Mutating a nanobody against a Spirosoma response regulatory domain

The target was a response regulatory domain-containing protein from Spirosoma, possibly just one domain of it.

Target sequence: MKSDNKWVALLDEDQDDFMILQQGINTWAPNLELHWFKSFTQFEQLLQTDMNLPSSIVLNGISPTGSEIDWIKRFKLDSRLAKIPIIILTEEYWEAQNQLYRAAGVFDYQPKPVSQSDLKHFIGRISDSITI

Starting nanobody: QVQLQESGGGLVQAGGSLRLSCATSTHLSNLALVAWFRQAPGKEREFVAVLSLELDLTDYANSVKNRFTISRDNAKNTVYLQMNSLKPEDTAVYYCAAEPKDRRKSGTSPGDNWGQGTQVTVSS

In silico complex, binder last:
Amino acid sequence: MKSDNKWVALLDEDQDDFMILQQGINTWAPNLELHWFKSFTQFEQLLQTDMNLPSSIVLNGISPTGSEIDWIKRFKLDSRLAKIPIIILTEEYWEAQNQLYRAAGVFDYQPKPVSQSDLKHFIGRISDSITI
Amino acid sequence: QVQLQESGGGLVQAGGSLRLSCATSTHLSNLALVAWFRQAPGKEREFVAVLSLELDLTDYANSVKNRFTISRDNAKNTVYLQMNSLKPEDTAVYYCAAEPKDRRKSGTSPGDNWGQGTQVTVSS
């Protein structure tokens, strides 16, 4: 089913992360659709369809398919995807990674939310990334 | 576990130069990034420079930009910090840190792999 709503791609193998983010979007950004992809290959398969590109991409920094750095490289090399804002969620914040991701043009880098207020803040960051 | 060992610290006059080395126990192709941090007495450890081995990108703290250069030698499994135009405020213990490329399999957090540090003292 093709959607006209703006949508966010979550590239993350963890279903619990998807369920938590979906609840946050339903609560604080209900006009956005969240689409979950367990691998970059699954995301690439969607790009072969007529579906519009995502308005923002959320990457989990701990993924069995590779580091978030590898996915950033792939997105920046694809002219269709290079301008889409990327947000990195990490298990543990590290300033060296923050500096590197900022230099690579990543929109935001932060630890995974652990509270409702953290989640609300993160949903707000997703909304900020989409603003024209 | 990645073992890191810094060397090259010492005493230098203001305006001078030093090159720090960070020798790693593994081939650099096994690492995602290497970074330098420093800690002056009574201060928190602060970021200095980072080299992404995967993106071929570098970045620097504003306080050292255009004076410090991070680089690597793959054959020696070593990352360098070239420090030029040194100032007394650069006096600190300098630490290198690394993130393994495949941290997801090891359960290792970013910044878990640190060297013991090397002292840099810049006299006026």

All structures and outcomes here were predicted by computer, and none was measured in an experiment. Residues are numbered sequentially along each chain, not by an antibody scheme.

The starting nanobody gathered L33 (CDR1), F37 (framework), A97 and P110 (both CDR3) around target W94, a loop residue. Framework F47 lay against target A96 and Q99. In CDR2, V50, S52, L57 and D59 followed the same helix over target L100, A103 and A104, while E54 and L55 met the region of target S67, I69 and K73. Binder S109 made a hydrogen bond to target E92.

1. S52R replaced a small CDR2 serine that rested on target L100. Against the target, this form was predicted to perform worse than the starting design. No reliable binding pose emerged, so its contacts were unknown. A long, charged arginine probably fitted poorly beside the target leucine.

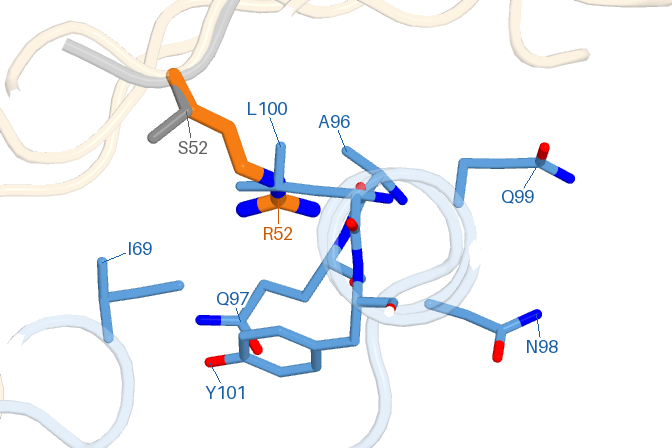
S52R laid onto the earlier pose near target I69 and L100, with the old side chain gray, the new one orange and target residues blue. The close-ups each come from a single predicted structure, whose polar contacts are dashed; only those that persist from model to model count as bonds in the text.

2. D59Y put an aromatic ring in place of the CDR2 aspartate touching target A103. Introduced into the starting design, it produced a loss in predicted binding. The mutant could not be placed with confidence, perhaps because the ring needed more room than the helix surface allowed.

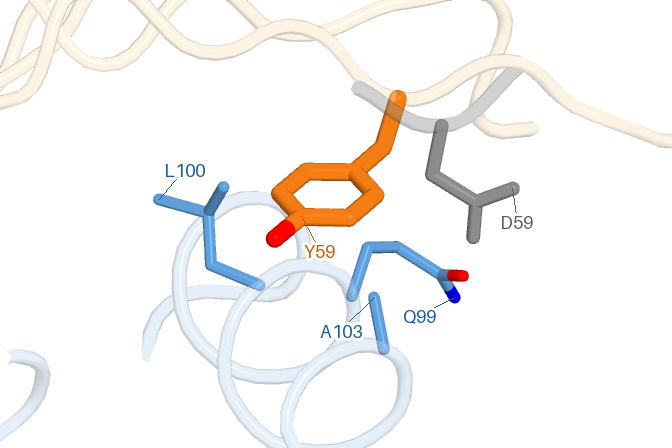
D59Y beside target Q99, L100 and A103.

3. E54I+L55F changed two CDR2 neighbours that contacted target I69 and K73, with E54 also hydrogen bonding to target S67. The pair left the nanobody a weaker binder in the prediction, with an uncertain pose. Either the lost polar group or the added ring could have been responsible.

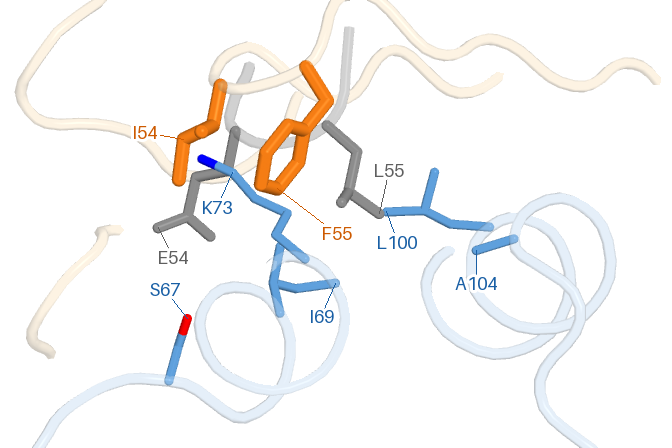
E54I+L55F overlaid on the earlier pose, with target S67, I69 and K73.

4. V50I+E54D enlarged the valine on target L100 and shortened the glutamate that reached target S67. This form was computed to perform worse than the starting design and had no dependable pose. Aspartate may have fallen short of its partner, or isoleucine may have crowded the helix.

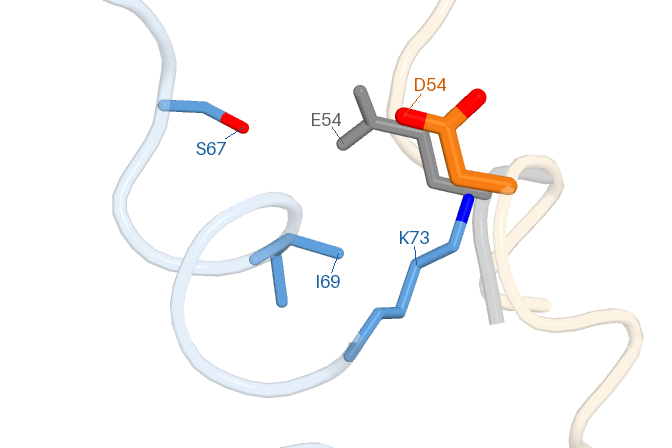
E54D superimposed on the earlier pose near target S67, I69 and K73.

5. L55Y+R103K altered the CDR2 leucine on target I69 and K73, and a CDR3 arginine that grazed target I62 and T90. Together they produced a gain in predicted binding, giving the best design so far. Y55 kept the leucine's partners and added packing and a hydrogen bond to target D70. K103 made no lasting contact, and binder E54 lost its backbone hydrogen bond to target K73. The new bond may have helped, but neither mutation was tested alone.

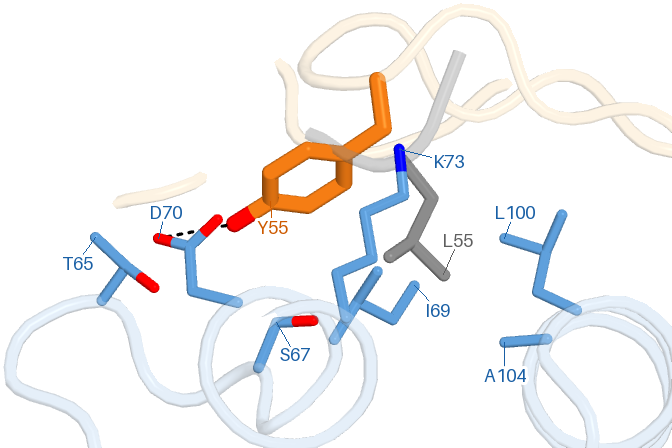
L55Y among target I69, D70 and K73.

6. S52I, added to L55Y+R103K, made the serine on target L100 larger and hydrophobic. It left the nanobody a far weaker predicted binder, without a trustworthy pose. Since arginine had also fared poorly here, limited space seemed a likelier explanation than charge alone.

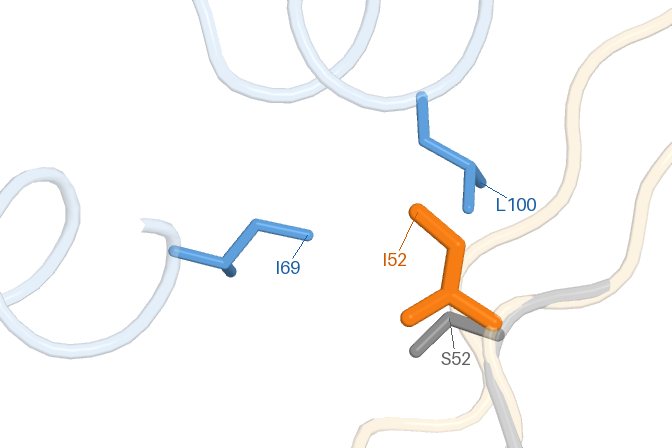
S52I laid onto the earlier pose beside target I69 and L100.

7. L33I shifted the branch point of the CDR1 leucine, which now touched target W94 and L100. In the model, this form performed on a par with the best design so far and was not kept. I33 held both contacts and also reached target Q97, suggesting that either hydrophobic shape could cover this patch.

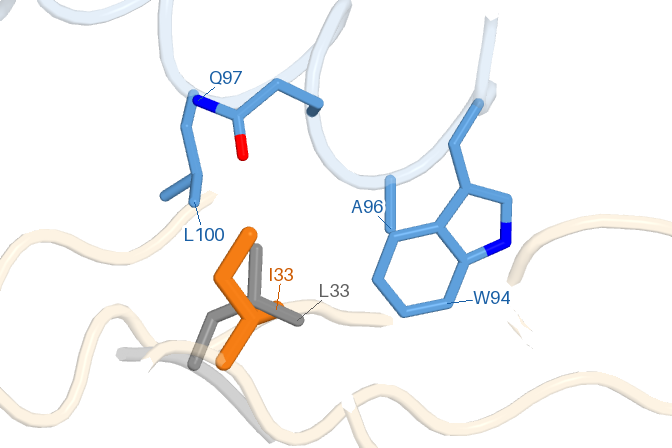
L33I with target W94, Q97 and L100.

8. G107Y+P110M changed a CDR3 glycine with no stable target contact and the proline on target W94. Introduced into the best design so far, the pair produced a large loss in computed binding, and the pose became uncertain. Glycine permits unusual backbone turns and proline restricts them, so either replacement could have reshaped the loop.

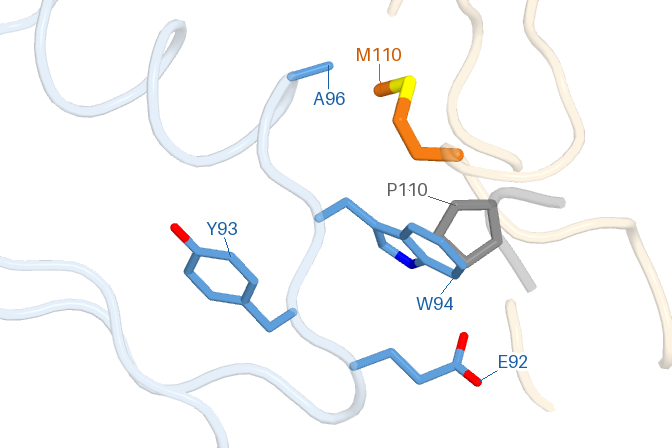
P110M near target E92, Y93 and W94.

9. L33V+V50M shortened the leucine on target W94 and L100 and lengthened the valine on target A96 and L100. The result was expected to be a weaker binder, and no convincing pose was found. Both sites stayed hydrophobic, which suggested that shape mattered at one or both.

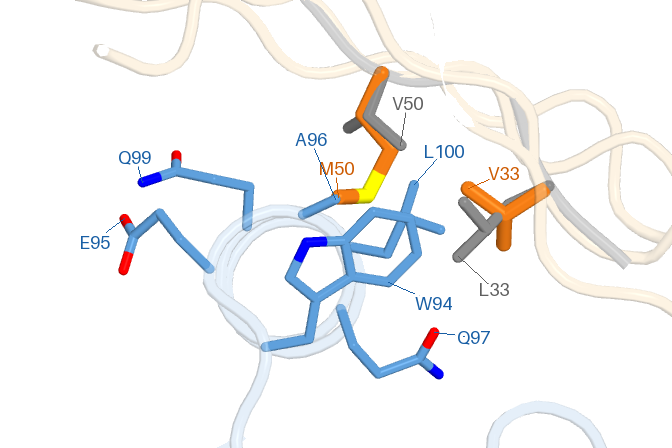
L33V+V50M overlaid on the earlier pose, with target W94, A96 and L100.

10. A98T enlarged a CDR3 alanine that only brushed target W94. This form was predicted to perform worse than the best design so far. T98 touched the tryptophan just as lightly, and binder L33 gained a contact with target Q97. These contacts did not explain the loss.

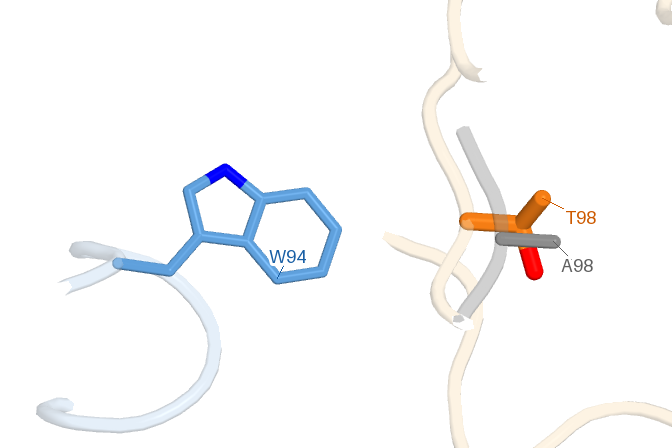
A98T next to target W94.

11. Y55F removed the hydroxyl from the tyrosine that lay against target I69, D70 and K73 and hydrogen bonded to D70. It produced a large loss in modelled binding, with no reliable pose. An aromatic ring here apparently needed its polar tip, perhaps to sit comfortably by the target aspartate.

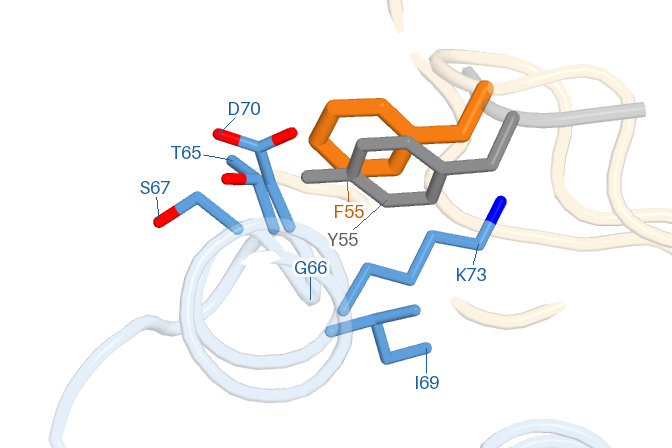
Y55F near target I69, D70 and K73.

12. Y55I exchanged the same tyrosine, with its bond to target D70, for a smaller aliphatic residue. It left the nanobody a stronger predicted binder and was carried forward alongside K103. I55 touched only target I69 and K73. Binder E54 and E99 gained hydrogen bonds to target S67 and Q97, respectively, while binder D59 lost contact with target Q99 and binder E99 with target W94. The D70 bond was thus dispensable, perhaps because a compact side chain let the interface settle differently.

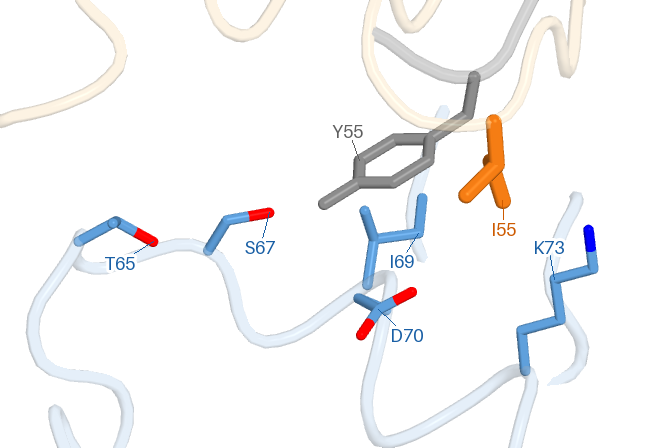
Y55I with target S67, I69, D70 and K73.

13. K103W replaced the CDR3 lysine, which now skimmed target G66 and Q97. Against the target, this form was computed to outperform the best design so far, and it was retained. W103 hydrogen bonded to the backbone of target G66. Neighbouring binder R104 gained packing and a hydrogen bond to that same backbone, plus a salt bridge with target E68. Tryptophan may have helped partly by positioning the arginine.

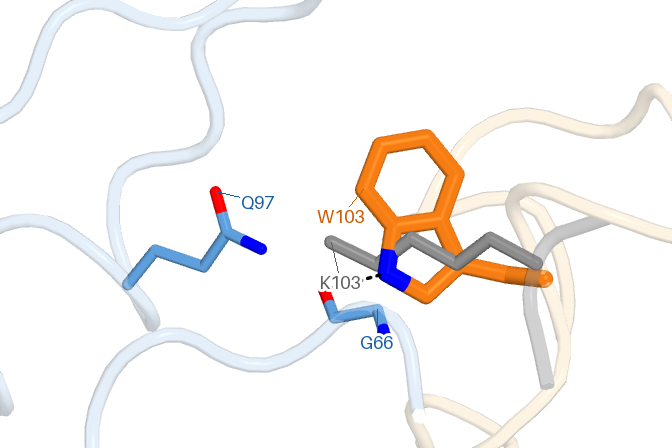
K103W beside target G66 and Q97.

14. P110A trimmed the proline that rested on target E92, W94 and Q97 in the design carrying I55 and W103. It produced no net change in predicted binding, so proline stayed. A110 made only glancing contact with target W94 and Q97, implying that the proline's packing contributed little in this design.

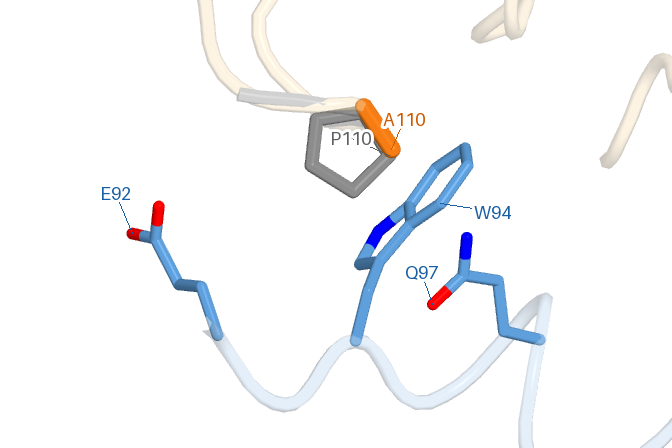
P110A with target E92, W94 and Q97.

15. D59N neutralized the CDR2 aspartate on target A103 while preserving its size. It left the nanobody an about equally good binder in the model and was not adopted. N59 kept that contact, packed against target Q99 and hydrogen bonded to its side chain and backbone, while binder V50 also reached Q99. The new bonds may merely have replaced bonds to water.

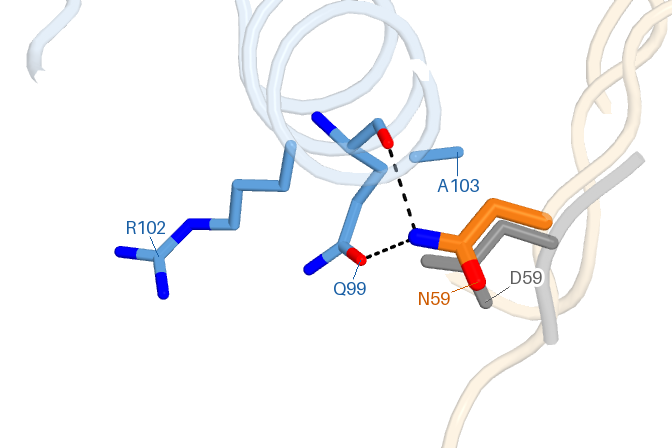
D59N near target Q99, R102 and A103.

16. T108G removed a CDR3 side chain that had no persistent target contact. This form was predicted to perform on a par with the best design so far, and threonine stayed. G108 did not engage the target either, consistent with a position outside the interface.

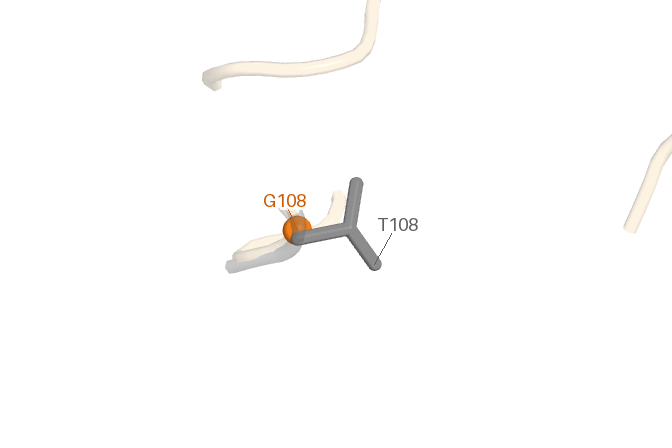
T108G, with no target residue close enough to be drawn.

The best design overall was mutant 13, which differed from the start by L55I+R103W. It was predicted to bind far better than the starting nanobody, and its interface was modelled with confidence.

Final nanobody: QVQLQESGGGLVQAGGSLRLSCATSTHLSNLALVAWFRQAPGKEREFVAVLSLEIDLTDYANSVKNRFTISRDNAKNTVYLQMNSLKPEDTAVYYCAAEPKDWRKSGTSPGDNWGQGTQVTVSS

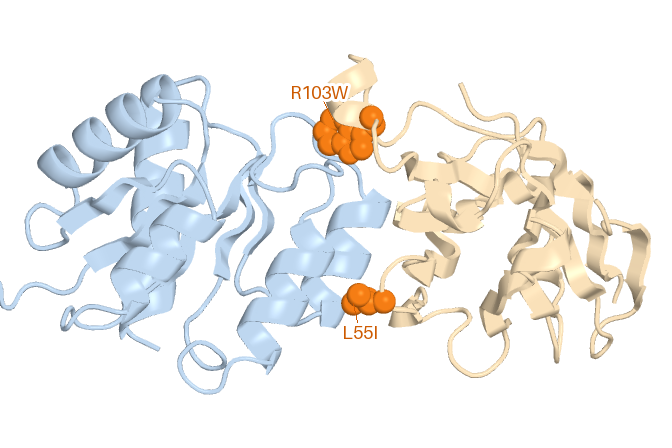
The final complex, with the target pale blue, the binder pale orange and the side chains of L55I+R103W as orange spheres.

For this target, the predictions favored a largely hydrophobic surface over target W94 and the helix bearing L100, supplied by binder L33, F37, F47, V50, L57 and A97. Leucine or isoleucine served at binder position 33, and isoleucine did best at 55, against target I69 and K73. Polar contacts surrounded this surface: binder E54 reached target S67, E99 reached target Q97, W103 and R104 held the backbone of target G66, and K105 held that of target P64. Binder R104 also supplied a positive charge for target E68.

The predictions disfavored larger side chains at binder positions 52 and 98, tyrosine at 59 and phenylalanine at 55. Mutations at 50, 54 and 107 appeared only in losing pairs, so their individual costs remained unknown. Extra contacts alone did not ensure a predicted gain. The favored binder kept compact residues against the target's helices and used CDR3 to engage the loop around target G66.